# Designing a nanobody against a DNA repair methyltransferase

The target is the DNA repair protein methylated-DNA--[protein]-cysteine S-methyltransferase from Candidatus Aerophobetes. The site combines helices and loops from the middle of its chain with its C-terminal stretch.

Target sequence: MHDFLKLKLSPYWIGAVSEKGKLVKISVCYSQKDLYRSLGAALKEQTGSSSFLKRLKQDLLSYWQGERVDFTNYSLKLDRYSSFQRKVWRLTQEIPYGEVRSYKWIAKRLGSKGYRAVGQVLAHNPFPLIIPCHRVIREDKSLGGFSAGIEIKRKLLRKERINLACLYE

Starting nanobody: QVQLQESGGGLVQAGGSLRLSCAASGFTFSIPSMGWYRQAPGKEREFVAAINSKGKTEYADSVKGRFTISRDNAKNTVYLQMNSLKPEDTAVYYCAALAREDGIYKQYWGQGTQVTVSS

Predicted starting complex, target first:
Amino acid sequence: MHDFLKLKLSPYWIGAVSEKGKLVKISVCYSQKDLYRSLGAALKEQTGSSSFLKRLKQDLLSYWQGERVDFTNYSLKLDRYSSFQRKVWRLTQEIPYGEVRSYKWIAKRLGSKGYRAVGQVLAHNPFPLIIPCHRVIREDKSLGGFSAGIEIKRKLLRKERINLACLYE
Amino acid sequence: QVQLQESGGGLVQAGGSLRLSCAASGFTFSIPSMGWYRQAPGKEREFVAAINSKGKTEYADSVKGRFTISRDNAKNTVYLQMNSLKPEDTAVYYCAALAREDGIYKQYWGQGTQVTVSS
């Protein structure tokens, strides 16, 4: 069965859906209404009671307080995504807390010159924070895309104490 | 080998001014961004100001209009001019440098300099 987590991490709301001990989707939104739109109305009636989602809740709270949290131990439901998407996401998970990589760096490690395709995959990341696509930026000194929006990307980088002025160069 | 050296901290009366400096040495890479963070006792380290190599700046809301960040690219040195200081500005101020090599960005920190603003 599906299990749900809803958590306020001011000024945002975070929701997660899991199935049989695997994450199905995570959303970071400005409002509960947007969370329900993204994750489904069943989120209104549910609180995560599984040990899996209780651990995720604790990790999210710790991360929001500025602690280094290792999100790589969460199982993800990846069966409906392409091999290319999975490879991009696995490489992205290798980026340490407080470090950043360029889209070009990811593309080179995949043996691909198509960093625009990498950008599209990262802009549509169904697992923000767990797959830390906020740690990937464009070489042309822009933030690039982010599935939960550019302002949330800025907030996450600031929380990890990354010097943001670099990101607009 | 890589070092960030802060200077200019000290004790100052409320309403006064201080100028912090931070020199970066031992870097063989570009430093797209330099900046300042601060940490008061019992609080987490918080952003103060940042400046990129092109002179674009960012400031925390709490210091905007009172603090000015500037940078000398030839010396790899960043400055923080702090005016109209308040007791709430009391903290250890840390220099930060974001270095880049081959699409890898890593942030380096100085050891910190104490700023104390007395009422």

Structures and outcomes alike are computed by a model, not measured in an assay. Numbering runs sequentially along each chain and follows no antibody scheme.

At the start, the binder's CDR1 and CDR2 loops meet the target around Asn163 and Cys166, CDR3 runs along target Glu99 to Ser102, and the framework rests against target Arg158 and Arg161. Each trial makes substitutions in the incumbent, the best binder design so far.

1. What does p.Ser33Phe + p.Lys54Ser + p.Glu58Leu + p.Ile104Trp do across the three CDRs? It gives a far poorer predicted binder and is dropped. Leucine cannot keep the salt bridge from binder Glu58 to target Arg158, phenylalanine lacks the hydroxyl that bonds to target Asn163, and tryptophan may crowd target Arg101 and Trp105. The model cannot place this variant reliably, so these remain possibilities.

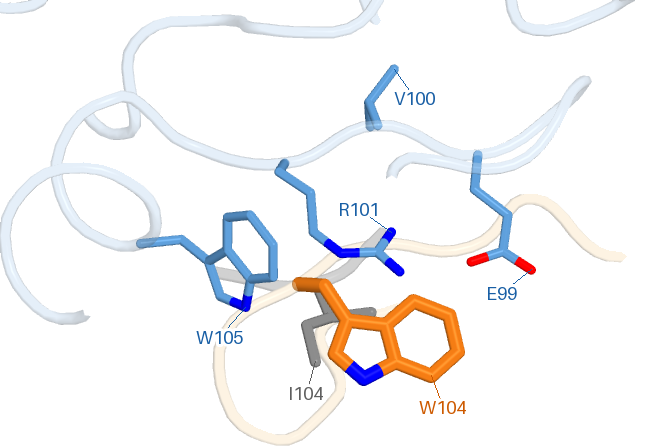
Binder p.Ile104Trp is shown with the old side chain gray, the new one orange, and target Glu99, Val100, Arg101 and Trp105 blue. Dashes in these pictures mark polar contacts in a single prediction; the text follows the consensus of the predictions, so the two can differ.

2. How does p.Lys54Trp + p.Ile104Trp fare, in CDR2 and CDR3? By the model, it is far less likely to bind. Removing binder Lys54 should ease repulsion from target Lys141, yet no dependable complex emerges. Either tryptophan may be too bulky, and since both positions also change in the first trial, neither can be singled out.

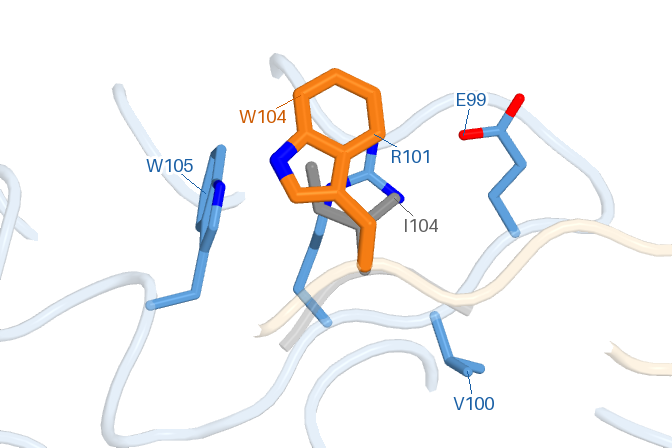
Binder p.Ile104Trp appears beside target Val100, Arg101 and Trp105.

3. What about p.Lys54Ile + p.Lys56Ser + p.Glu58Pro + p.Lys106Pro, in the same loops? The result is a much poorer predicted binder, with no settled placement. In the incumbent, Lys56 lies against target Tyr168, Glu58 pairs with target Arg158, and Lys106 touches target Glu99. All those side chains go, and the prolines may also distort the backbone.

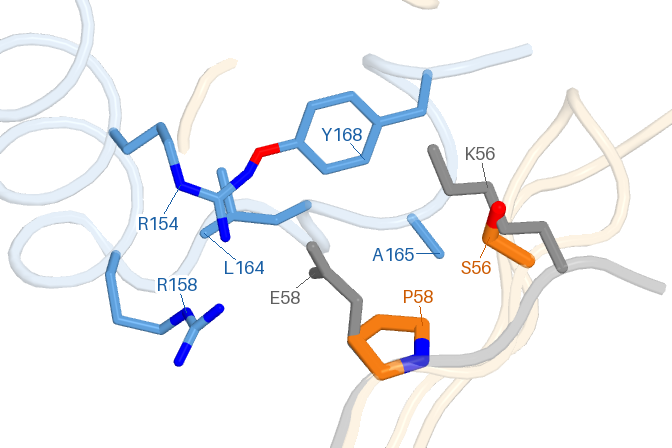
Binder p.Glu58Pro + p.Lys56Ser is overlaid on the earlier design's pose, near target Arg158, Ala165 and Tyr168.

4. What follows from p.Ser53Thr + p.Gly103Asp, in CDR2 and CDR3? The design is about as likely to bind, by the model, so the start remains the incumbent. Binder Asp103 keeps glycine's backbone hydrogen bond to target Ser102, adds another bond to it, and forms a salt bridge with target Lys108. Repulsion from nearby target Glu139 may offset these gains. Binder position 53 makes no lasting contact either way.

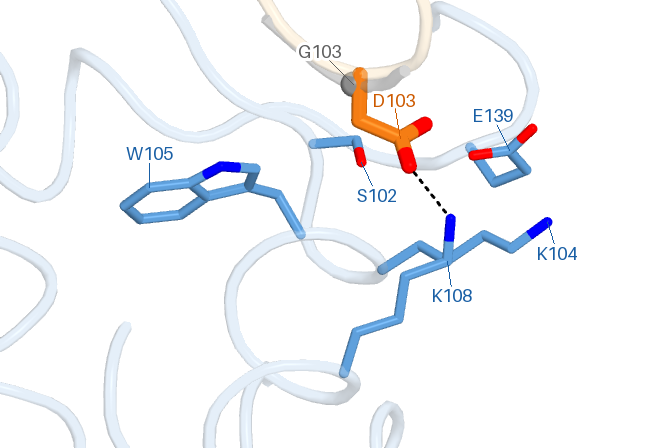
Binder p.Gly103Asp is drawn with target Ser102, Lys108 and Glu139.

5. And p.Ser33Tyr + p.Ser53Thr + p.Leu98Phe + p.Gly103Asp? This is a better predicted binder, and all four substitutions enter the incumbent. In CDR1, Tyr33 hydrogen-bonds to the backbone of target Asn163 and lies against target Cys166 and Leu167. In CDR3, where leucine only grazes the surface, Phe98 reaches target Val100, Ile162, Leu164 and Leu167. The other pair is neutral in trial 4, so the aromatics probably help by covering this nonpolar patch, though their shares are not separated.

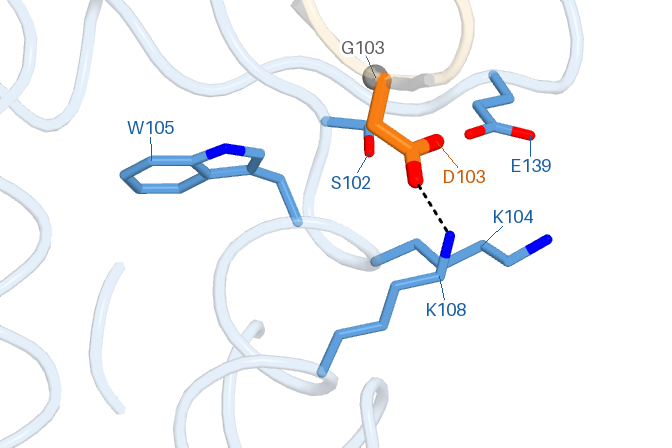
Binder p.Gly103Asp sits among target Ser102, Lys104, Trp105 and Lys108.

6. How does CDR3 take p.Tyr105Phe + p.Lys106Glu? The variant is far less likely to bind, by the model, and its position is uncertain. Binder Tyr105 rests on target Val100 and Ile137, and phenylalanine removes only its hydroxyl. Glutamate at 106 would put a negative charge beside target Glu99. Repulsion is plausible, but the missing hydroxyl cannot be excluded.

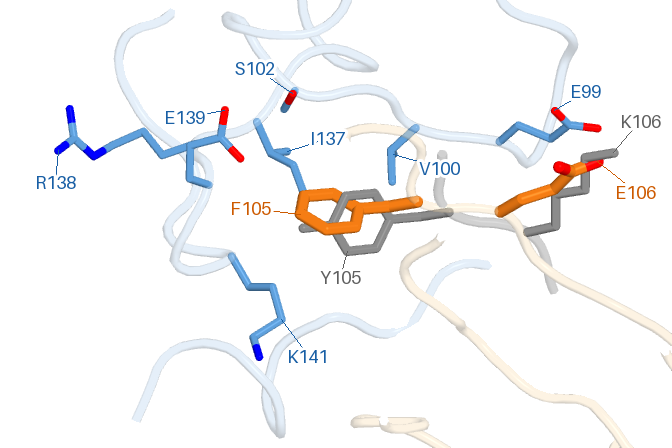
Binder p.Tyr105Phe + p.Lys106Glu is shown with target Glu99, Val100 and Ile137.

7. Where does p.Ile51Phe + p.Tyr105Asn lead? It leads to a far poorer predicted binder that the model cannot seat convincingly. Small, polar asparagine seems ill suited to replace a ring against target Val100 and Ile137. Binder Ile51, in CDR2, only brushes target Cys166, so enlarging it might instead disturb the nanobody's own packing.

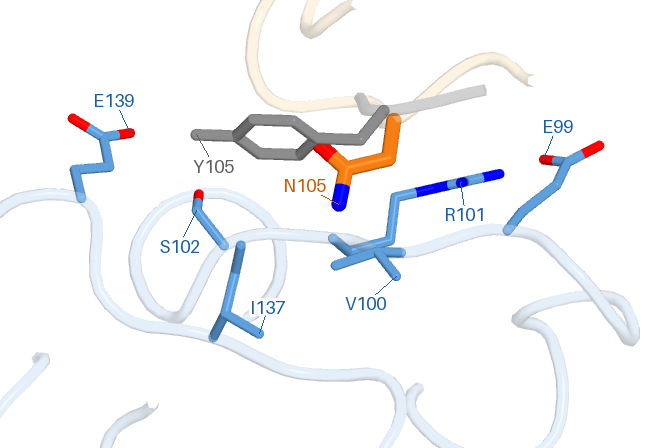
Binder p.Tyr105Asn is overlaid on the earlier design's pose, beside target Val100, Arg101 and Ile137.

8. What happens with p.Pro32Val + p.Tyr33Ser + p.Ala99Gly + p.Arg100Glu, in CDR1 and CDR3? Binding becomes much less likely, by the model. The binder gives up the proline against target Leu167, the tyrosine at target Asn163 and the arginine paired with target Glu139, while glycine may loosen CDR3. With four changes and no trustworthy structure, the cause stays open.

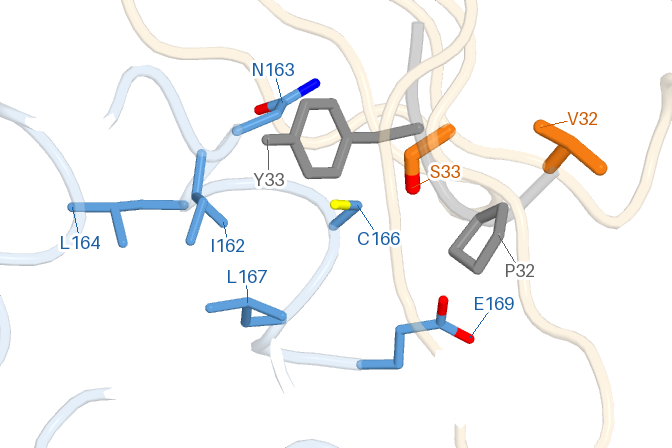
Binder p.Tyr33Ser + p.Pro32Val appears with target Asn163, Cys166 and Leu167.

9. What comes of p.Asn52Arg + p.Asp103Ala? A far poorer predicted binder results, with no clear docking. Binder Asn52, in CDR2, hydrogen-bonds to the backbone of target Cys166, a close fit that may not admit a long arginine. Alanine also lacks the carboxylate that engages target Ser102 and Lys108, so either change could matter.

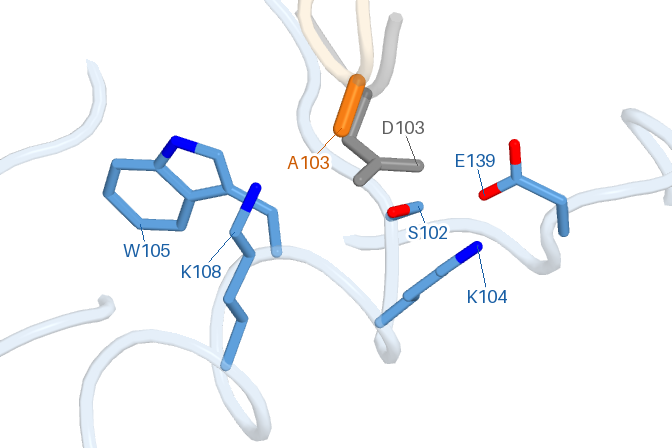
Binder p.Asp103Ala is drawn near target Ser102, Trp105 and Lys108.

10. What if two starting residues return, through p.Tyr33Ser + p.Asp103Gly? The model finds this design far less likely to bind and cannot position it reliably. Serine is too short to match tyrosine's cover of target Asn163, Cys166 and Leu167, and glycine cannot pair with target Lys108. Binder Phe98 and Thr53 are still present, so they do not sustain the gain of trial 5 by themselves.

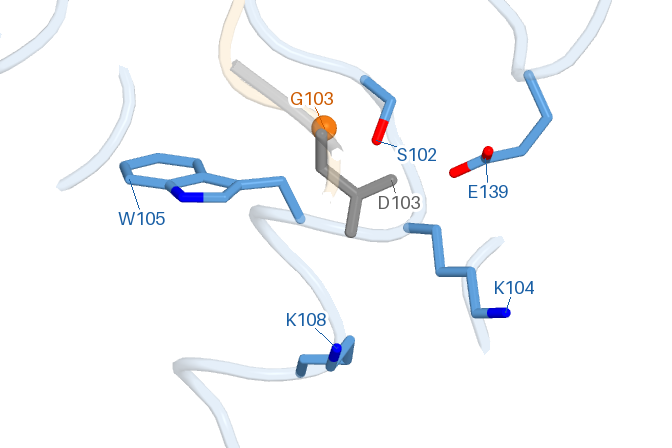
Binder p.Asp103Gly is shown beside target Ser102, Lys104 and Lys108.

11. How does CDR2 respond to p.Thr57Ala + p.Glu58Asp? The design is more likely to bind, by the model, and becomes the incumbent. The shorter binder Asp58 keeps a hydrogen bond to target Asn163 but, in this structure, loses the salt bridge to target Arg158. Binder Ala57 makes no persistent contact, while binder Lys56 now touches target Glu169. These contacts do not readily explain the gain.

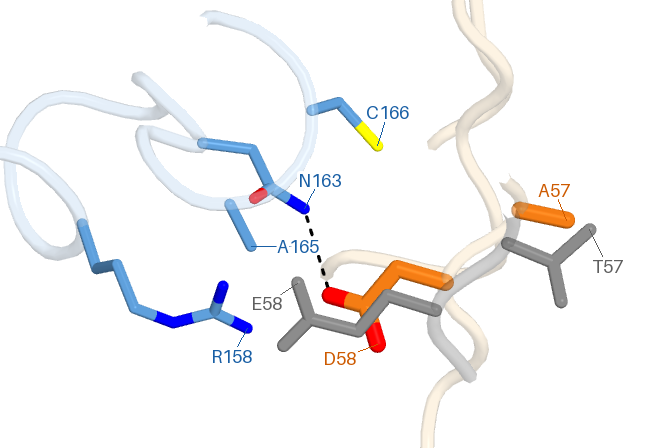
Binder p.Glu58Asp + p.Thr57Ala appears with target Arg158, Asn163 and Cys166.

12. What is the effect of p.Pro32Trp + p.Ile51Trp, in CDR1 and CDR2? It makes a much poorer predicted binder. Binder Trp32 still meets target Leu167 and also reaches target Lys141, but Trp51 finds no stable partner, and binder Ile104 leaves target Trp105. The large rings may strain the loops, although the contacts alone do not account for so large a fall.

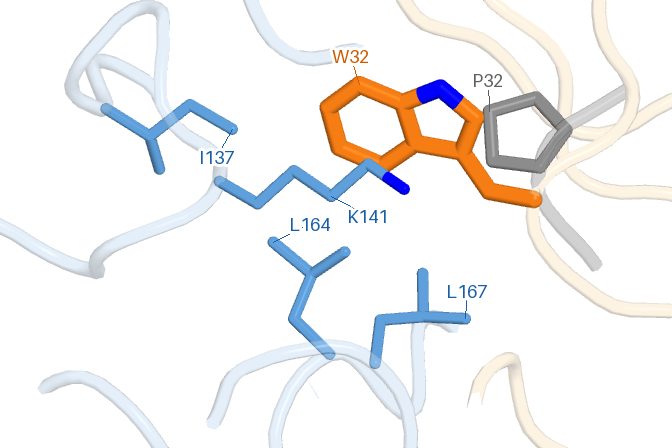
Binder p.Pro32Trp is drawn with target Lys141, Leu164 and Leu167.

13. What should we expect from p.Arg100Glu + p.Asp103Gly in CDR3? It is about as good a predicted binder as the incumbent, which stays. The salt bridges to target Glu139 and Lys108 both vanish, while the backbone bond from binder position 103 to target Ser102 survives. Those charge pairs seem dispensable here. By inference, losing binder Tyr33 matters more in trial 10, and replacing Asn52 in trial 9, though the background has since changed.

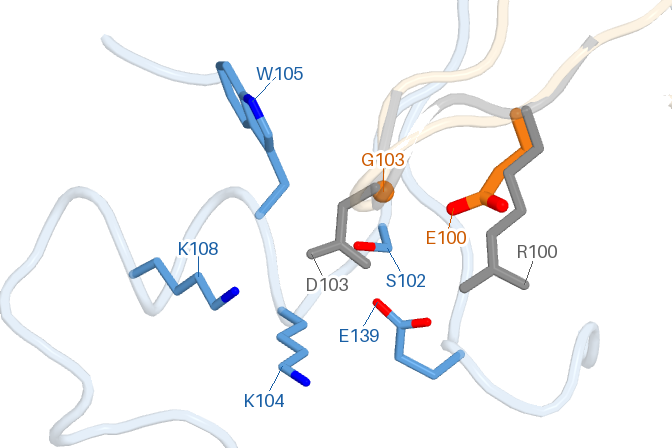
Binder p.Asp103Gly + p.Arg100Glu is shown with target Ser102, Lys108 and Glu139.

14. And p.Phe98Ile + p.Asp103Tyr, in the same loop? This variant is far less likely to bind, by the model. Binder Tyr103 keeps the backbone bond to target Ser102 but loses the salt bridge. Ile98 merely skims the target where phenylalanine presses on its Val100, Ile162 and Leu167, and binder Tyr33 and Arg45 lose hydrogen bonds to target Asn163 and Arg161, respectively. An underfilled nonpolar patch is a likely cause, though the new tyrosine may contribute.

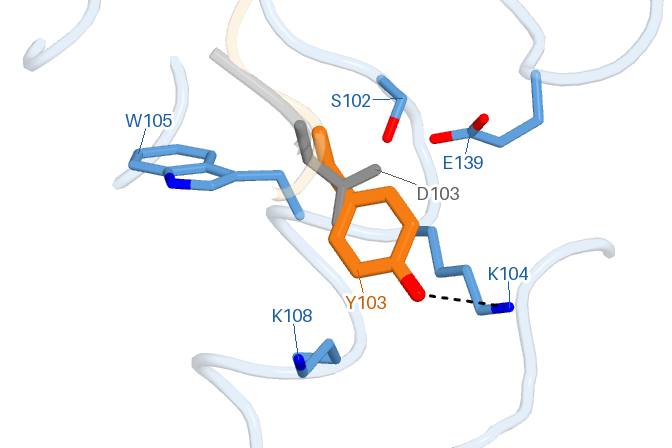
Binder p.Asp103Tyr sits among target Ser102, Trp105, Lys108 and Glu139.

15. What does p.Pro32Leu + p.Gln107Thr bring to CDR1 and CDR3? It yields a better predicted binder, and both substitutions are kept. Binder Leu32 touches target Leu167, as proline does. Thr107 gives up glutamine's hydrogen bond to the backbone of target Arg161, while binder framework Glu44 gains contact with target Gly66 and Glu67. Leucine may suit its nonpolar neighbour better, or the nanobody may settle differently, but the contacts do not decide it.

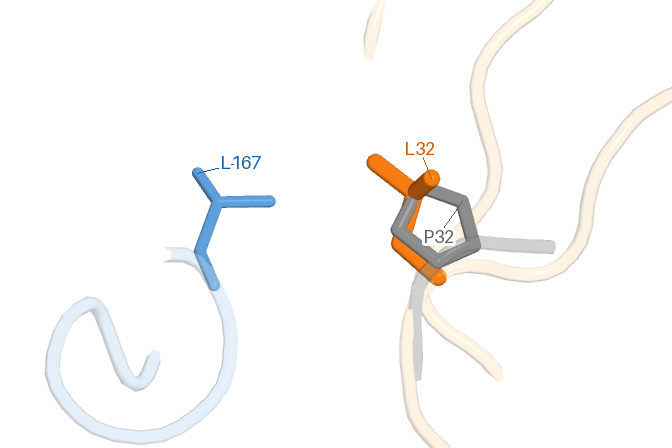
Binder p.Pro32Leu appears beside target Leu167.

16. How does CDR1 take p.Leu32Ile + p.Tyr33Phe? By the model, binding is far less likely. Both new side chains touch target Leu167, but Phe33 has no hydroxyl and loses the bond to the backbone of target Asn163. The salt bridge from binder Asp58 to target Arg158, present in the current incumbent, also goes. The hydroxyl may anchor this region, though isoleucine's branching could also disturb the loop.

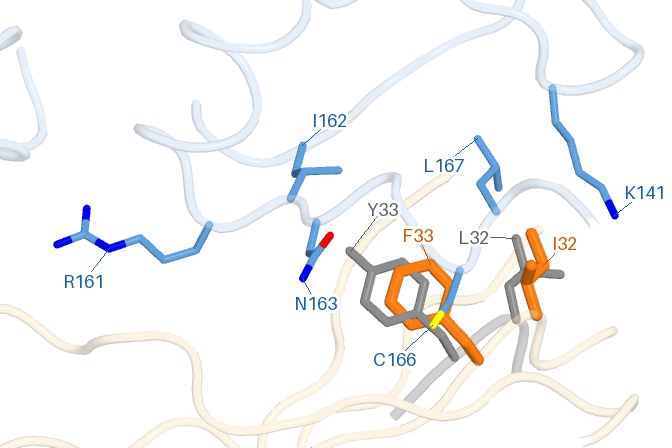
Binder p.Tyr33Phe + p.Leu32Ile is drawn with target Asn163, Cys166 and Leu167.

17. What about p.Ala50Leu + p.Lys106His? It is a far poorer predicted binder, lacking a credible bound arrangement. Binder Ala50, in CDR2, lies just within reach of target Asn163 and Cys166, where leucine may not fit. Histidine, shorter than lysine and mostly neutral, may also be a weaker partner for target Glu99.

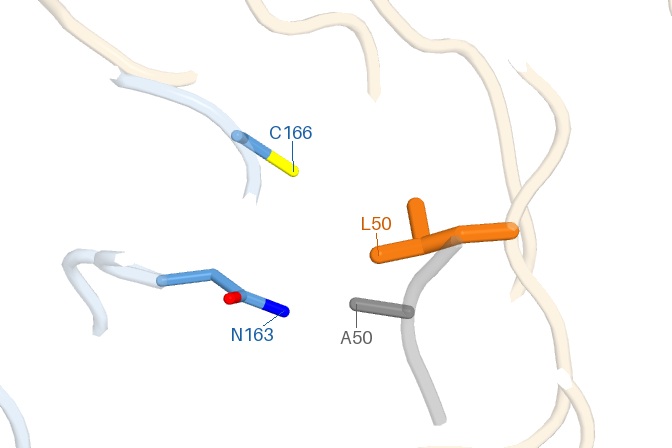
Binder p.Ala50Leu is shown next to target Asn163 and Cys166.

18. How does p.Ala50Tyr + p.Tyr105Met fare? The model rates it much less likely to bind and leaves its placement unresolved. Tyrosine again adds bulk near target Asn163 and Cys166, while flexible methionine replaces the flat ring against target Val100, Arg101 and Ile137. Crowding, lost packing or both could be responsible.

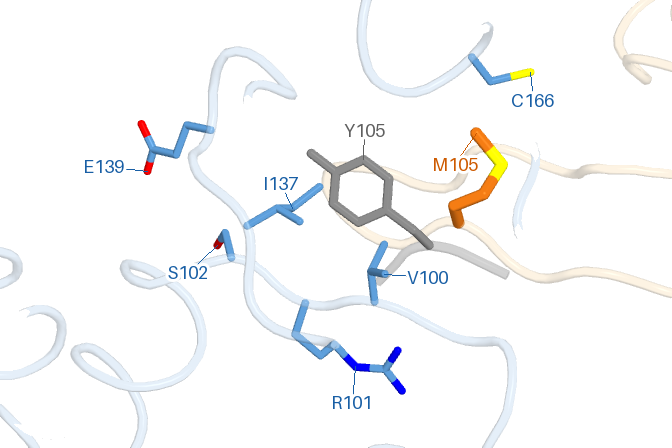
Binder p.Tyr105Met appears with target Val100, Arg101 and Ile137.

The best design is the incumbent from trial 15, a far better predicted binder than the start, with a confidently modelled interface. It carries p.Pro32Leu + p.Ser33Tyr + p.Ser53Thr + p.Thr57Ala + p.Glu58Asp + p.Leu98Phe + p.Gly103Asp + p.Gln107Thr.

Final sequence: QVQLQESGGGLVQAGGSLRLSCAASGFTFSILYMGWYRQAPGKEREFVAAINTKGKADYADSVKGRFTISRDNAKNTVYLQMNSLKPEDTAVYYCAAFAREDDIYKTYWGQGTQVTVSS

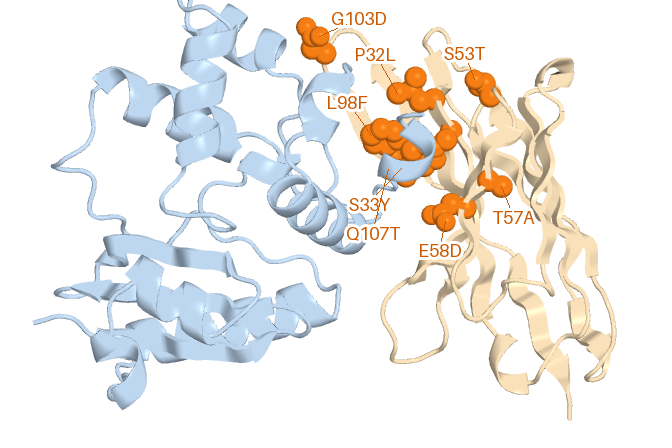
The whole final complex shows the target pale blue, the binder pale orange, and side chains that differ from the start as orange spheres.

So what does this target want? The predictions favor nonpolar cover for target Ile162, Cys166 and Leu167, supplied by binder Leu32, Tyr33 and Phe98. Around that patch they favor hydrogen bonds from binder Tyr33 and Asp58 to target Asn163, and from binder Asn52 to the backbone of target Cys166. Along CDR3 they favor tyrosine at 105 against target Val100 and Ile137, and lysine at 106 beside target Glu99, while framework Tyr37 and Trp109 rest on target Arg161. Salt bridges from binder positions 100 and 103 appear optional.

The predictions disfavor designs that add bulk at binder positions 50, 51, 52 or 104, or that replace Tyr33, Phe98, Tyr105 or Lys106. Because every trial combines substitutions, each of these preferences remains an inference.